User: The target is a bacterial PhnB-like domain-containing protein, possibly just one domain of it. The binder is a nanobody.

Target: MRITPTLNFGGKCREAIQMYEKAFGGKITCLITYREANDPAYMQGLTEEQKDYIYHAELVLDNQRIIMSDHVDIPFSVCYSNFLTIMYDTKEEVQRAYEIMKEGSTTIYKMEETPYSSCRVVFIDKFGIRWGIMTEQTER

Starting nanobody: DVQLQESGGGLVQAGGSLRLSCAASGSIDDFASLGWWRQAPGKEREFVARINGNGSTKLADSVKGRFTISIDSAENTLALQMNRLKPEDTAVYYCFADLYEKYWGQGTQVTVSS

Co-folded model of the target and the binder:
């Protein structure tokens, strides 16, 4: 059994894929548009633009999978109650990833030391996804 | 800039076979999805087949059981094996590669005579 995060982007999934791969690395191992999926549940009512949206994509980070898609039947909204945390060994890795992710973001907690991490930042990215990026350890 | 070049098209009688190949200027293993679309005269471009980076494939219903999509990583090529060809398969076949944006080849003509 595995827990697999699933992120919805409301039409911005391709842009998000590019940012997340640049920021966190990894590999996109599956990418299917609505046009290619041809799912009867969605065939009626899609615009031509929506047919090119992402029906299903998979980003693999360090043997872990994140599912990414553009839902067309559910209103997009920012969710404060759930978020993903990326854990690194070093402050430099945290800083490097955040430098890429910070464009268009809204900071929740600025980058700083905490009782449980030597370097932690929490923010909502330009796509409305909440992230934390922090070190595994409290050492200087 | 990724460049894709198709080859293997031509004229074939109904019931025959053709193998299309697509060469890429960069590594095809870097893409999340690779595949084929086709366009017959007077029609919109339609999906034929896709292979994803995880190895999973999808074929259009009209070609299931007759066409097979594959990757040859050593030759850096995508292939479409087309068997039991029908006149309805007559079209220009376009290779595509997809990740952040979709790239298209220039197309290769397949003509199936009755």
């Amino acid at each position: 059994m595995r827990i697999t995060p699933t992120l919805n982007f409301g039409g911005k999934c391709r842009e998000a894929i590019q940012m997340y791969e640049k920021a966190f690395g990894g590999k996109i191992t599956c990418l299917i548009t609505y046009r290619e999926a041809n799912d009867p549940a969605y065939m009626q009512g899609l615009t031509e633009e929506q047919k090119d949206y992402i029906y299903h994509a998979e980003l693999v980070l360090d043997n872990q999978r994140i599912i990414m898609s553009d839902h067309v039947d559910i209103p997009f909204s920012v969710c404060y109650s759930n978020f993903l945390t990326i854990m690194y060994d070093t402050k430099e890795e945290v800083q490097r990833a955040y430098e890429i992710m910070k464009e268009g973001s809204t900071t929740i907690y600025k980058m700083e030391e905490t009782p449980y991490s030597s370097c932690r930042v929490v923010f909502i990215d330009k796509f409305g996804i909440r992230w934390g990026i922090m070190t595994e350890q409290t050492e200087r | 800039d990724v460049q894709l070049q198709e080859s293997g098209g031509g004229l074939v009688q109904a019931g025959g076979s053709l193998r299309l190949s697509c060469a890429a200027s960069g590594s095809i293993d870097d893409f999340a999805s690779l595949g084929w679309w086709r366009q017959a005269p007077g029609k919109e471009r339609e999906f034929v087949a896709r292979i994803n980076g995880n190895g999973s494939t999808k074929l259009a219903d009209s070609v299931k059981g007759r066409f097979t999509i594959s990757i040859d990583s050593a030759e850096n090529t995508l292939a479409l094996q087309m068997n039991r060809l029908k006149p309805e398969d007559t079209a220009v076949y376009y290779c595509f590669a997809d990740l952040y944006e979709k790239y298209w080849g220039q197309g290769t003509q397949v003509t199936v005579s009755s």

What is the site like?

Advisor: It spans the target's strand residues Lys27 to Thr33 and helical residues including Arg14, Glu21 and Glu36. All structures and binding outcomes here are computer predictions, not measurements. Numbering is sequential along each chain, not by an antibody scheme.

User: Take G53S with D98G. Binder Gly53 in CDR2 shares a backbone hydrogen bond with target Thr29, and Asp98 in CDR3 forms a salt bridge with target Arg14.

Advisor: The pair is expected to reduce affinity. No reliable pose emerges, though losing the bridge may contribute.

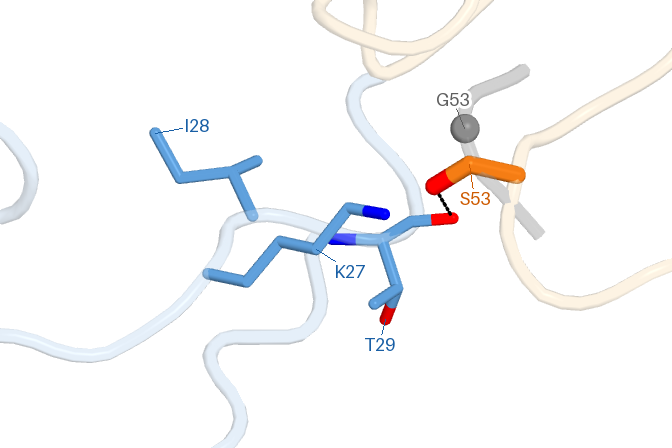
G53S beside target Lys27 and Thr29, with old side chains gray, new ones orange and target residues blue. In every panel, a dashed line is a polar contact in that particular model; the discussion ignores those that don't recur across predictions.

User: What about D98N with L99R? Beside that bridge, binder Leu99 rests on target Ile28, and its backbone bonds to target Arg14.

Advisor: Predicted affinity falls sharply. The pose is uncertain, but removing an acid and adding a cation near target Arg14 plausibly creates repulsion.

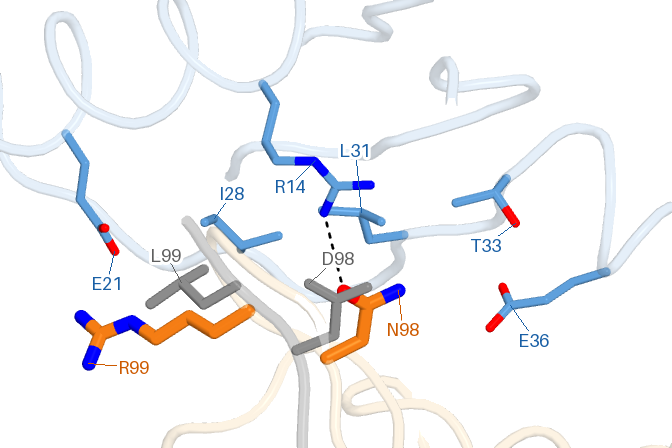
D98N and L99R with target Arg14, Glu21 and Ile28.

User: And Y100H? Binder Tyr100 lies against target Ile17, Gln18 and Glu21, hydrogen bonding to the glutamate.

Advisor: This is expected to reduce affinity, and no dependable pose results. The smaller, more polar ring may cover the helix less well.

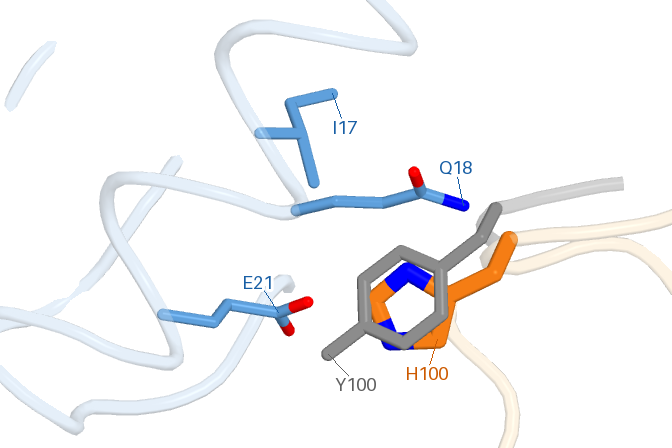
Y100H with target Ile17, Gln18 and Glu21.

User: In CDR1, binder Ala32 sits against target Ile28 and Leu31. What does A32S do?

Advisor: It is expected to reduce affinity greatly. The geometry is unresolved, but a hydroxyl probably suits those hydrophobic neighbours poorly, since shedding its water costs energy.

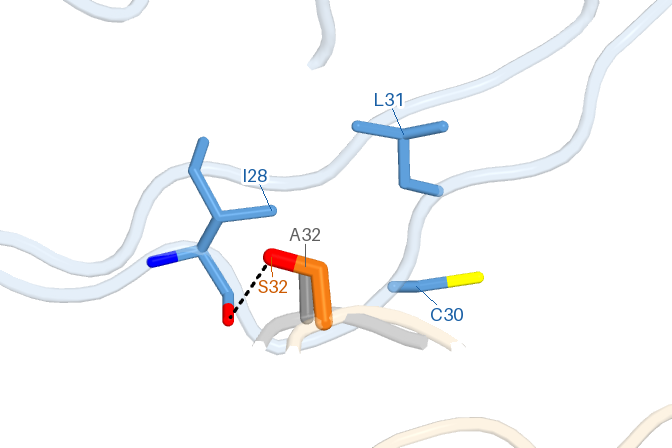
A32S with target Ile28, Cys30 and Leu31.

User: Consider F96L, L99F and Y100F. Binder Phe96 grazes target Glu36, while the other two positions cover target Ile28 and the helix.

Advisor: A large reduction in affinity is predicted, without a trustworthy pose. Losing the tyrosine hydroxyl could matter, but no change is isolated.

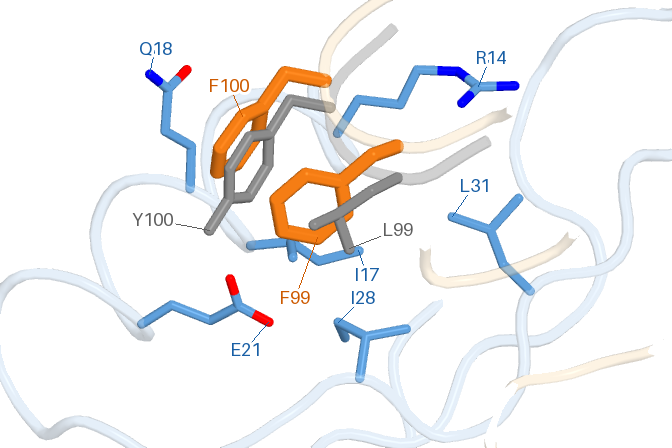
Y100F and L99F with target Ile17, Glu21 and Ile28.

User: How about K102S? Binder Lys102 in CDR3 bridges to target Glu36 but also lies near target Arg14.

Advisor: This is expected to enhance affinity, and it becomes the working design. Serine only brushes target Arg14, and backbone bonds to target Lys27 and Thr29 disappear. Relief from charge repulsion seems to outweigh losing these and the bridge.

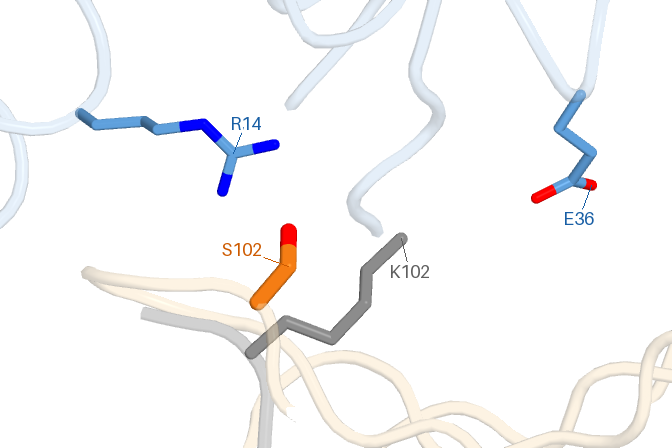
K102S with target Arg14 and Glu36.

User: On that background, take G53R, N54T and Y100L. Binder Gly53 now skims target Lys27 and Thr29, Asn54 leans on that threonine, and Tyr100 still covers the helix.

Advisor: Expected affinity drops steeply, with no settled pose. Leucine lacks tyrosine's ring and hydroxyl, one possible cause among several.

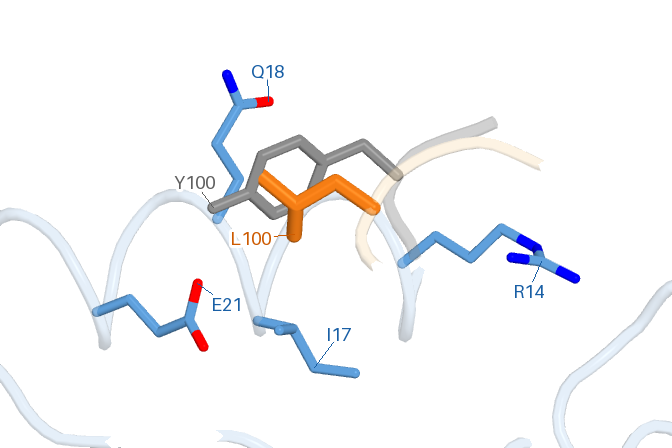
Y100L with target Ile17, Gln18 and Glu21.

User: What of A32M, N54H and D98P? The old residues respectively meet target Ile28 and Leu31, Thr29, and Arg14 and Leu31.

Advisor: Together they are expected to reduce affinity markedly. The new contacts are uncertain, but proline cannot keep the salt bridge, and methionine may crowd the strand.

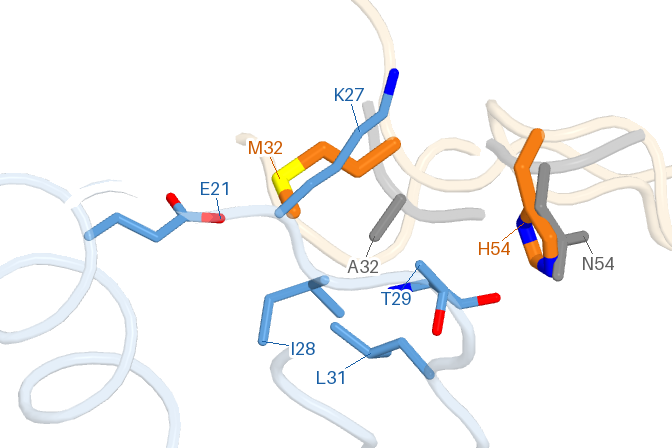
A32M and N54H laid onto the earlier design's pose, with target Ile28, Thr29 and Leu31.

User: And R50S, G53F and Y100D? Binder Arg50 lies on target Ile32 and bridges to target Glu36. The other two positions skim the strand and cover the helix.

Advisor: Modelled affinity is far lower, and no clear pose emerges. Removing that bridge and placing an acid near target Glu21 could both hurt.

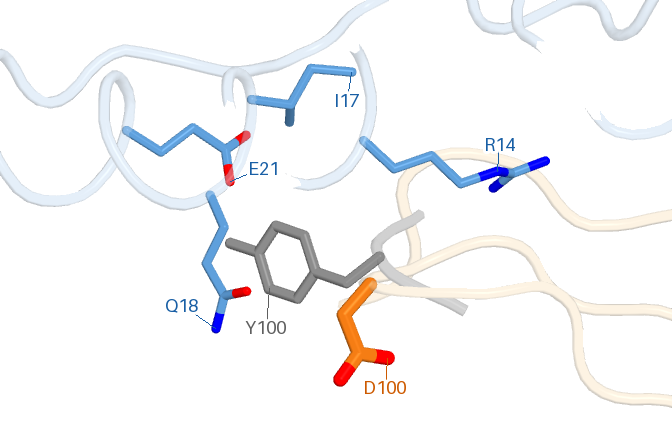
Y100D laid onto the earlier design's pose, with target Ile17, Gln18 and Glu21.

User: Suppose K58R, D98E and L99W come together. Binder Lys58 hardly reaches target Glu36, Asp98 bridges to target Arg14, and Leu99 rests on target Ile28.

Advisor: They are expected to enhance affinity, and all three join the working design. Binder Arg58 forms a salt bridge with target Glu36 and bonds to its backbone. Binder Glu98 and Trp99 keep their links to target Arg14, though the Ile28 packing goes. Binder Ser33, Gly53 and Ser102 gain hydrogen bonds to target Leu31, Thr29 and Arg14, respectively. This richer polar network may explain the gain, but no single change can take credit.

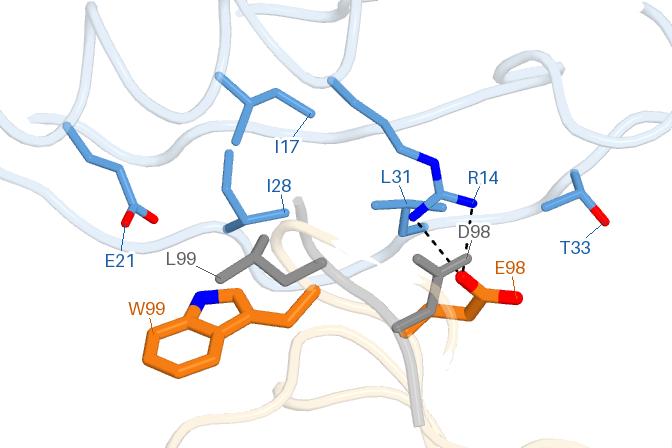
L99W and D98E with target Arg14, Ile28 and Leu31.

User: What about N54E with R58K? Binder Asn54 lightly touches target Thr29 and the target's own Glu58, while binder Arg58 holds target Glu36.

Advisor: A reduction in affinity is expected. The new glutamate lies against target Thr29, but lysine finds no lasting contact. That suggests arginine's branched, hydrogen-bonding tip matters, although the added acid may also cost something.

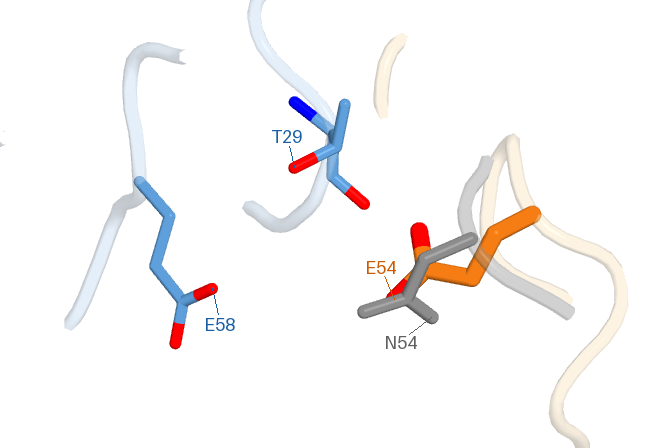
N54E with target Thr29 and Glu58.

User: And D29M with F31S? In the working design, binder Asp29 again has a backbone bond to target Lys27, and Phe31 grazes target Ile28.

Advisor: These are expected to reduce affinity substantially. Methionine makes no stable contact, and serine only skims the strand. Replacing the phenylalanine might also unsettle CDR1.

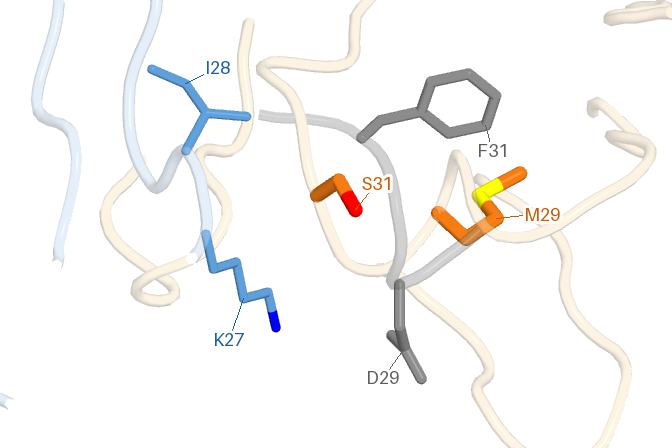
F31S and D29M with target Lys27 and Ile28.

User: Binder Ser33 hydrogen bonds to the backbone of target Leu31. How does S33T fare?

Advisor: Predicted affinity declines. Threonine keeps that bond, but binder Trp99 loses its backbone bond to target Arg14. Perhaps the extra methyl shifts the fit.

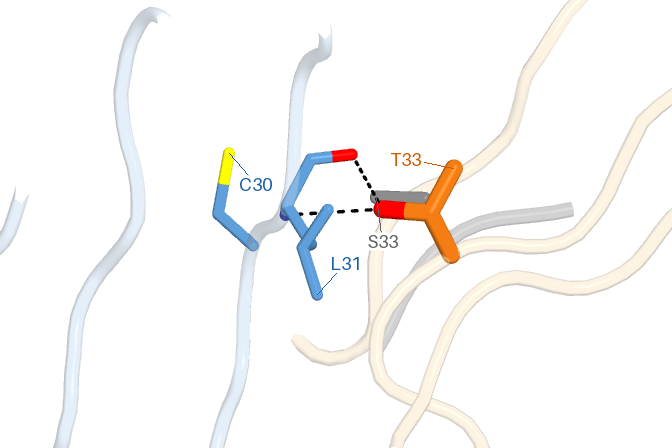
S33T with target Cys30 and Leu31.

User: And S33K, replacing that same bonding serine?

Advisor: It is expected to reduce affinity severely, leaving no credible pose. With threonine also disfavored, space here is probably tight.

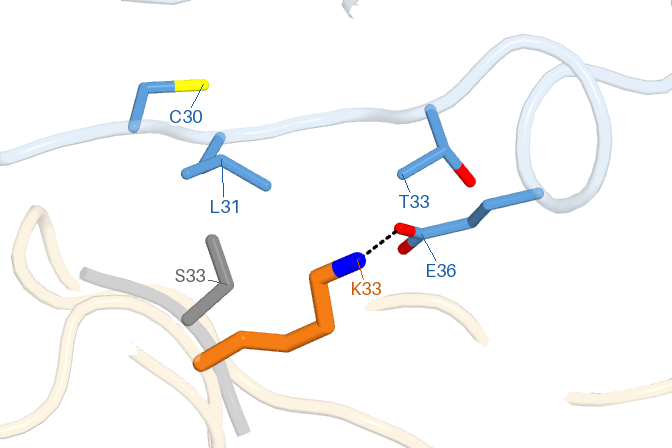
S33K with target Leu31, Thr33 and Glu36.

User: Consider A32P with F96V. Binder Ala32 now contacts target Ile28 and Cys30, and Phe96 just reaches target Glu36.

Advisor: Enhanced affinity is expected, so both enter the working design. Proline nestles against target Ile28 and Leu31, while valine has no persistent target contact. Binder Ser33 gains packing against target Leu31, and Asn54 a backbone bond with target Thr29, though binder Arg45 nears the like-charged target Arg35. Proline may stiffen CDR1 while offering a nonpolar surface, but its effect cannot be separated from valine's.

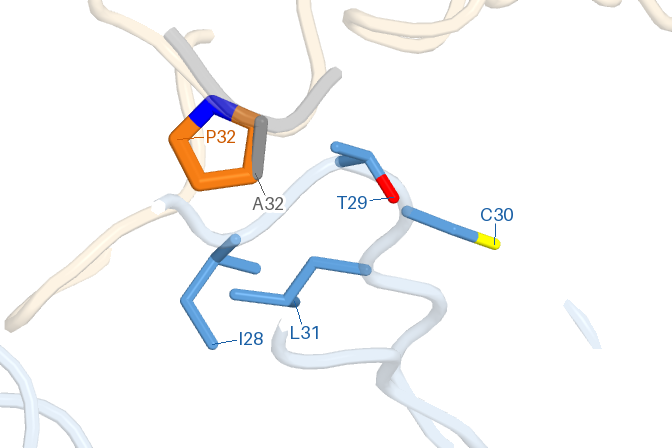
A32P with target Ile28, Cys30 and Leu31.

User: What about R50K, N52Y and E101D? Binder Arg50 holds target Ile32 and Glu36, Asn52 touches target Cys30, and Glu101 bonds through its backbone to target Arg14.

Advisor: Computed affinity falls a long way. Lysine keeps the bridge, and both it and tyrosine bond to target Leu31's backbone. However, binder Pro32 and Ser33 lose their hold on that leucine, and Asp101 makes no steady contact. The new interactions may displace more valuable ones.

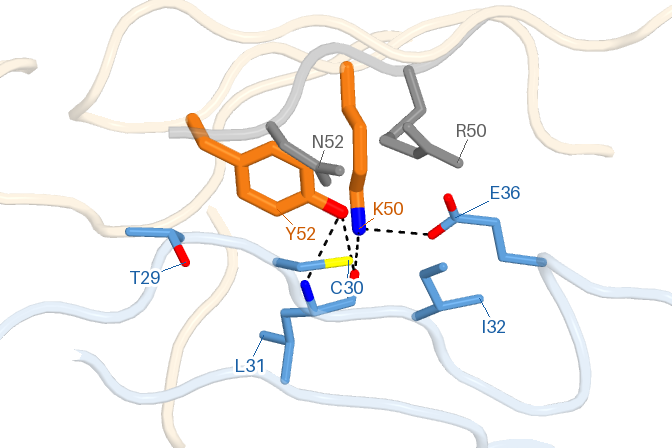
N52Y and R50K with target Cys30, Leu31 and Glu36.

User: And R50T, N52H and N54L? The first two positions start with those same contacts, and binder Asn54 pairs backbones with target Thr29.

Advisor: This design is expected to reduce affinity. Threonine hydrogen bonds to target Glu36, histidine stays on target Cys30, and leucine rests on target Thr29. The missing salt bridge and backbone bond are likely costs.

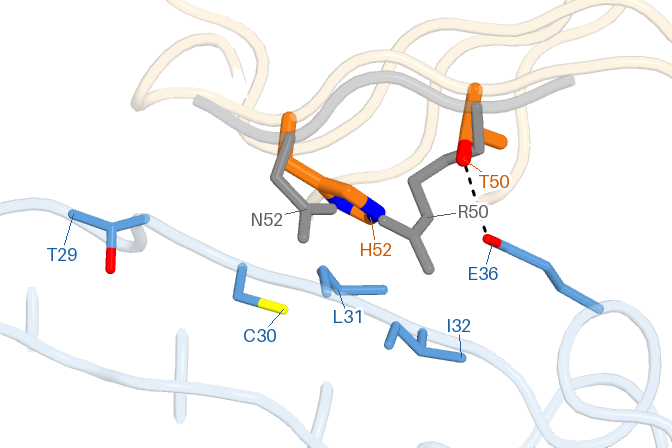
N52H and R50T with target Cys30, Ile32 and Glu36.

User: Binder Ser102 hydrogen bonds to target Arg14. What happens with S102R?

Advisor: A large loss of affinity is predicted. Arginine bonds to target Thr33 and bridges to target Asp52, but approaches target Arg35. Binder Arg58 loses its salt bridge, and Glu98 its packing against target Leu31. As with lysine, a long cation seems ill suited near the target's arginines.

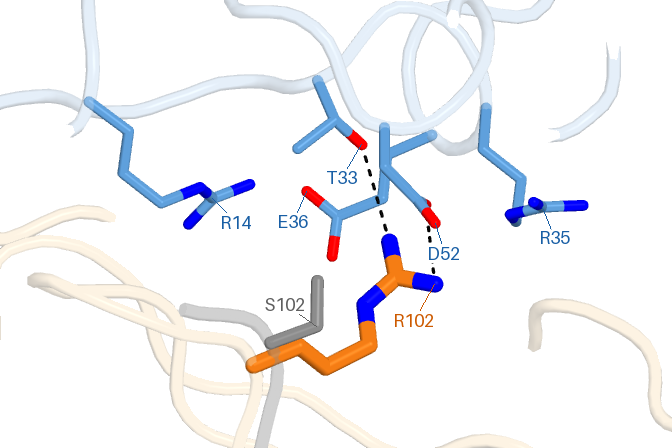
S102R with target Arg14, Thr33, Arg35 and Asp52.

User: Which design is best overall?

Advisor: The working design carrying A32P, K58R, F96V, D98E, L99W and K102S. These changes are expected to enhance affinity greatly over the start, with moderate confidence in the modelled interface.

Its sequence: DVQLQESGGGLVQAGGSLRLSCAASGSIDDFPSLGWWRQAPGKEREFVARINGNGSTRLADSVKGRFTISIDSAENTLALQMNRLKPEDTAVYYCVAEWYESYWGQGTQVTVSS

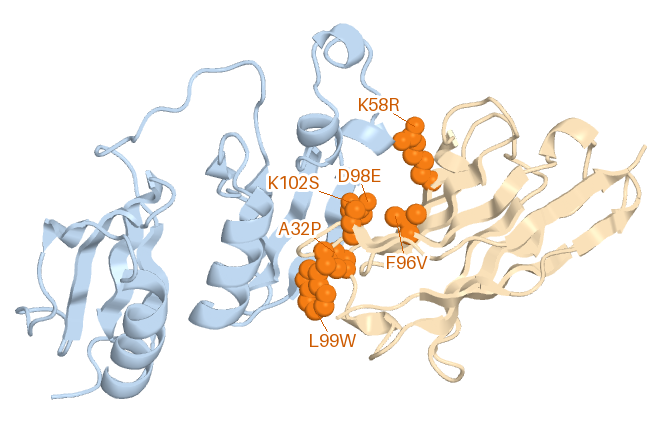
The final complex, target pale blue and binder pale orange, with side chains that differ from the start as orange spheres.

User: What does this target want from a binder?

Advisor: Along the target strand, the predictions favor a compact nonpolar residue at binder position 32, a small serine at 33, and backbone pairing from 53 and 54 to target Thr29. Around target Glu36, they favor binder arginines at 50 and 58, beside the framework aromatics Trp37 and Phe47. Target Arg14 is best met by an acid at binder position 98, backbone bonds from 99 and 101, and a small neutral residue at 102. Binder Trp99 and Tyr100 supply rings that both cover and hydrogen bond to target Glu21.

The predictions disfavor a cation at binder position 102, serine at 32, extra bulk at 33 and replacing Tyr100. Those lessons have support from single changes, whereas the others rest on combined changes or modelled contacts and are less certain.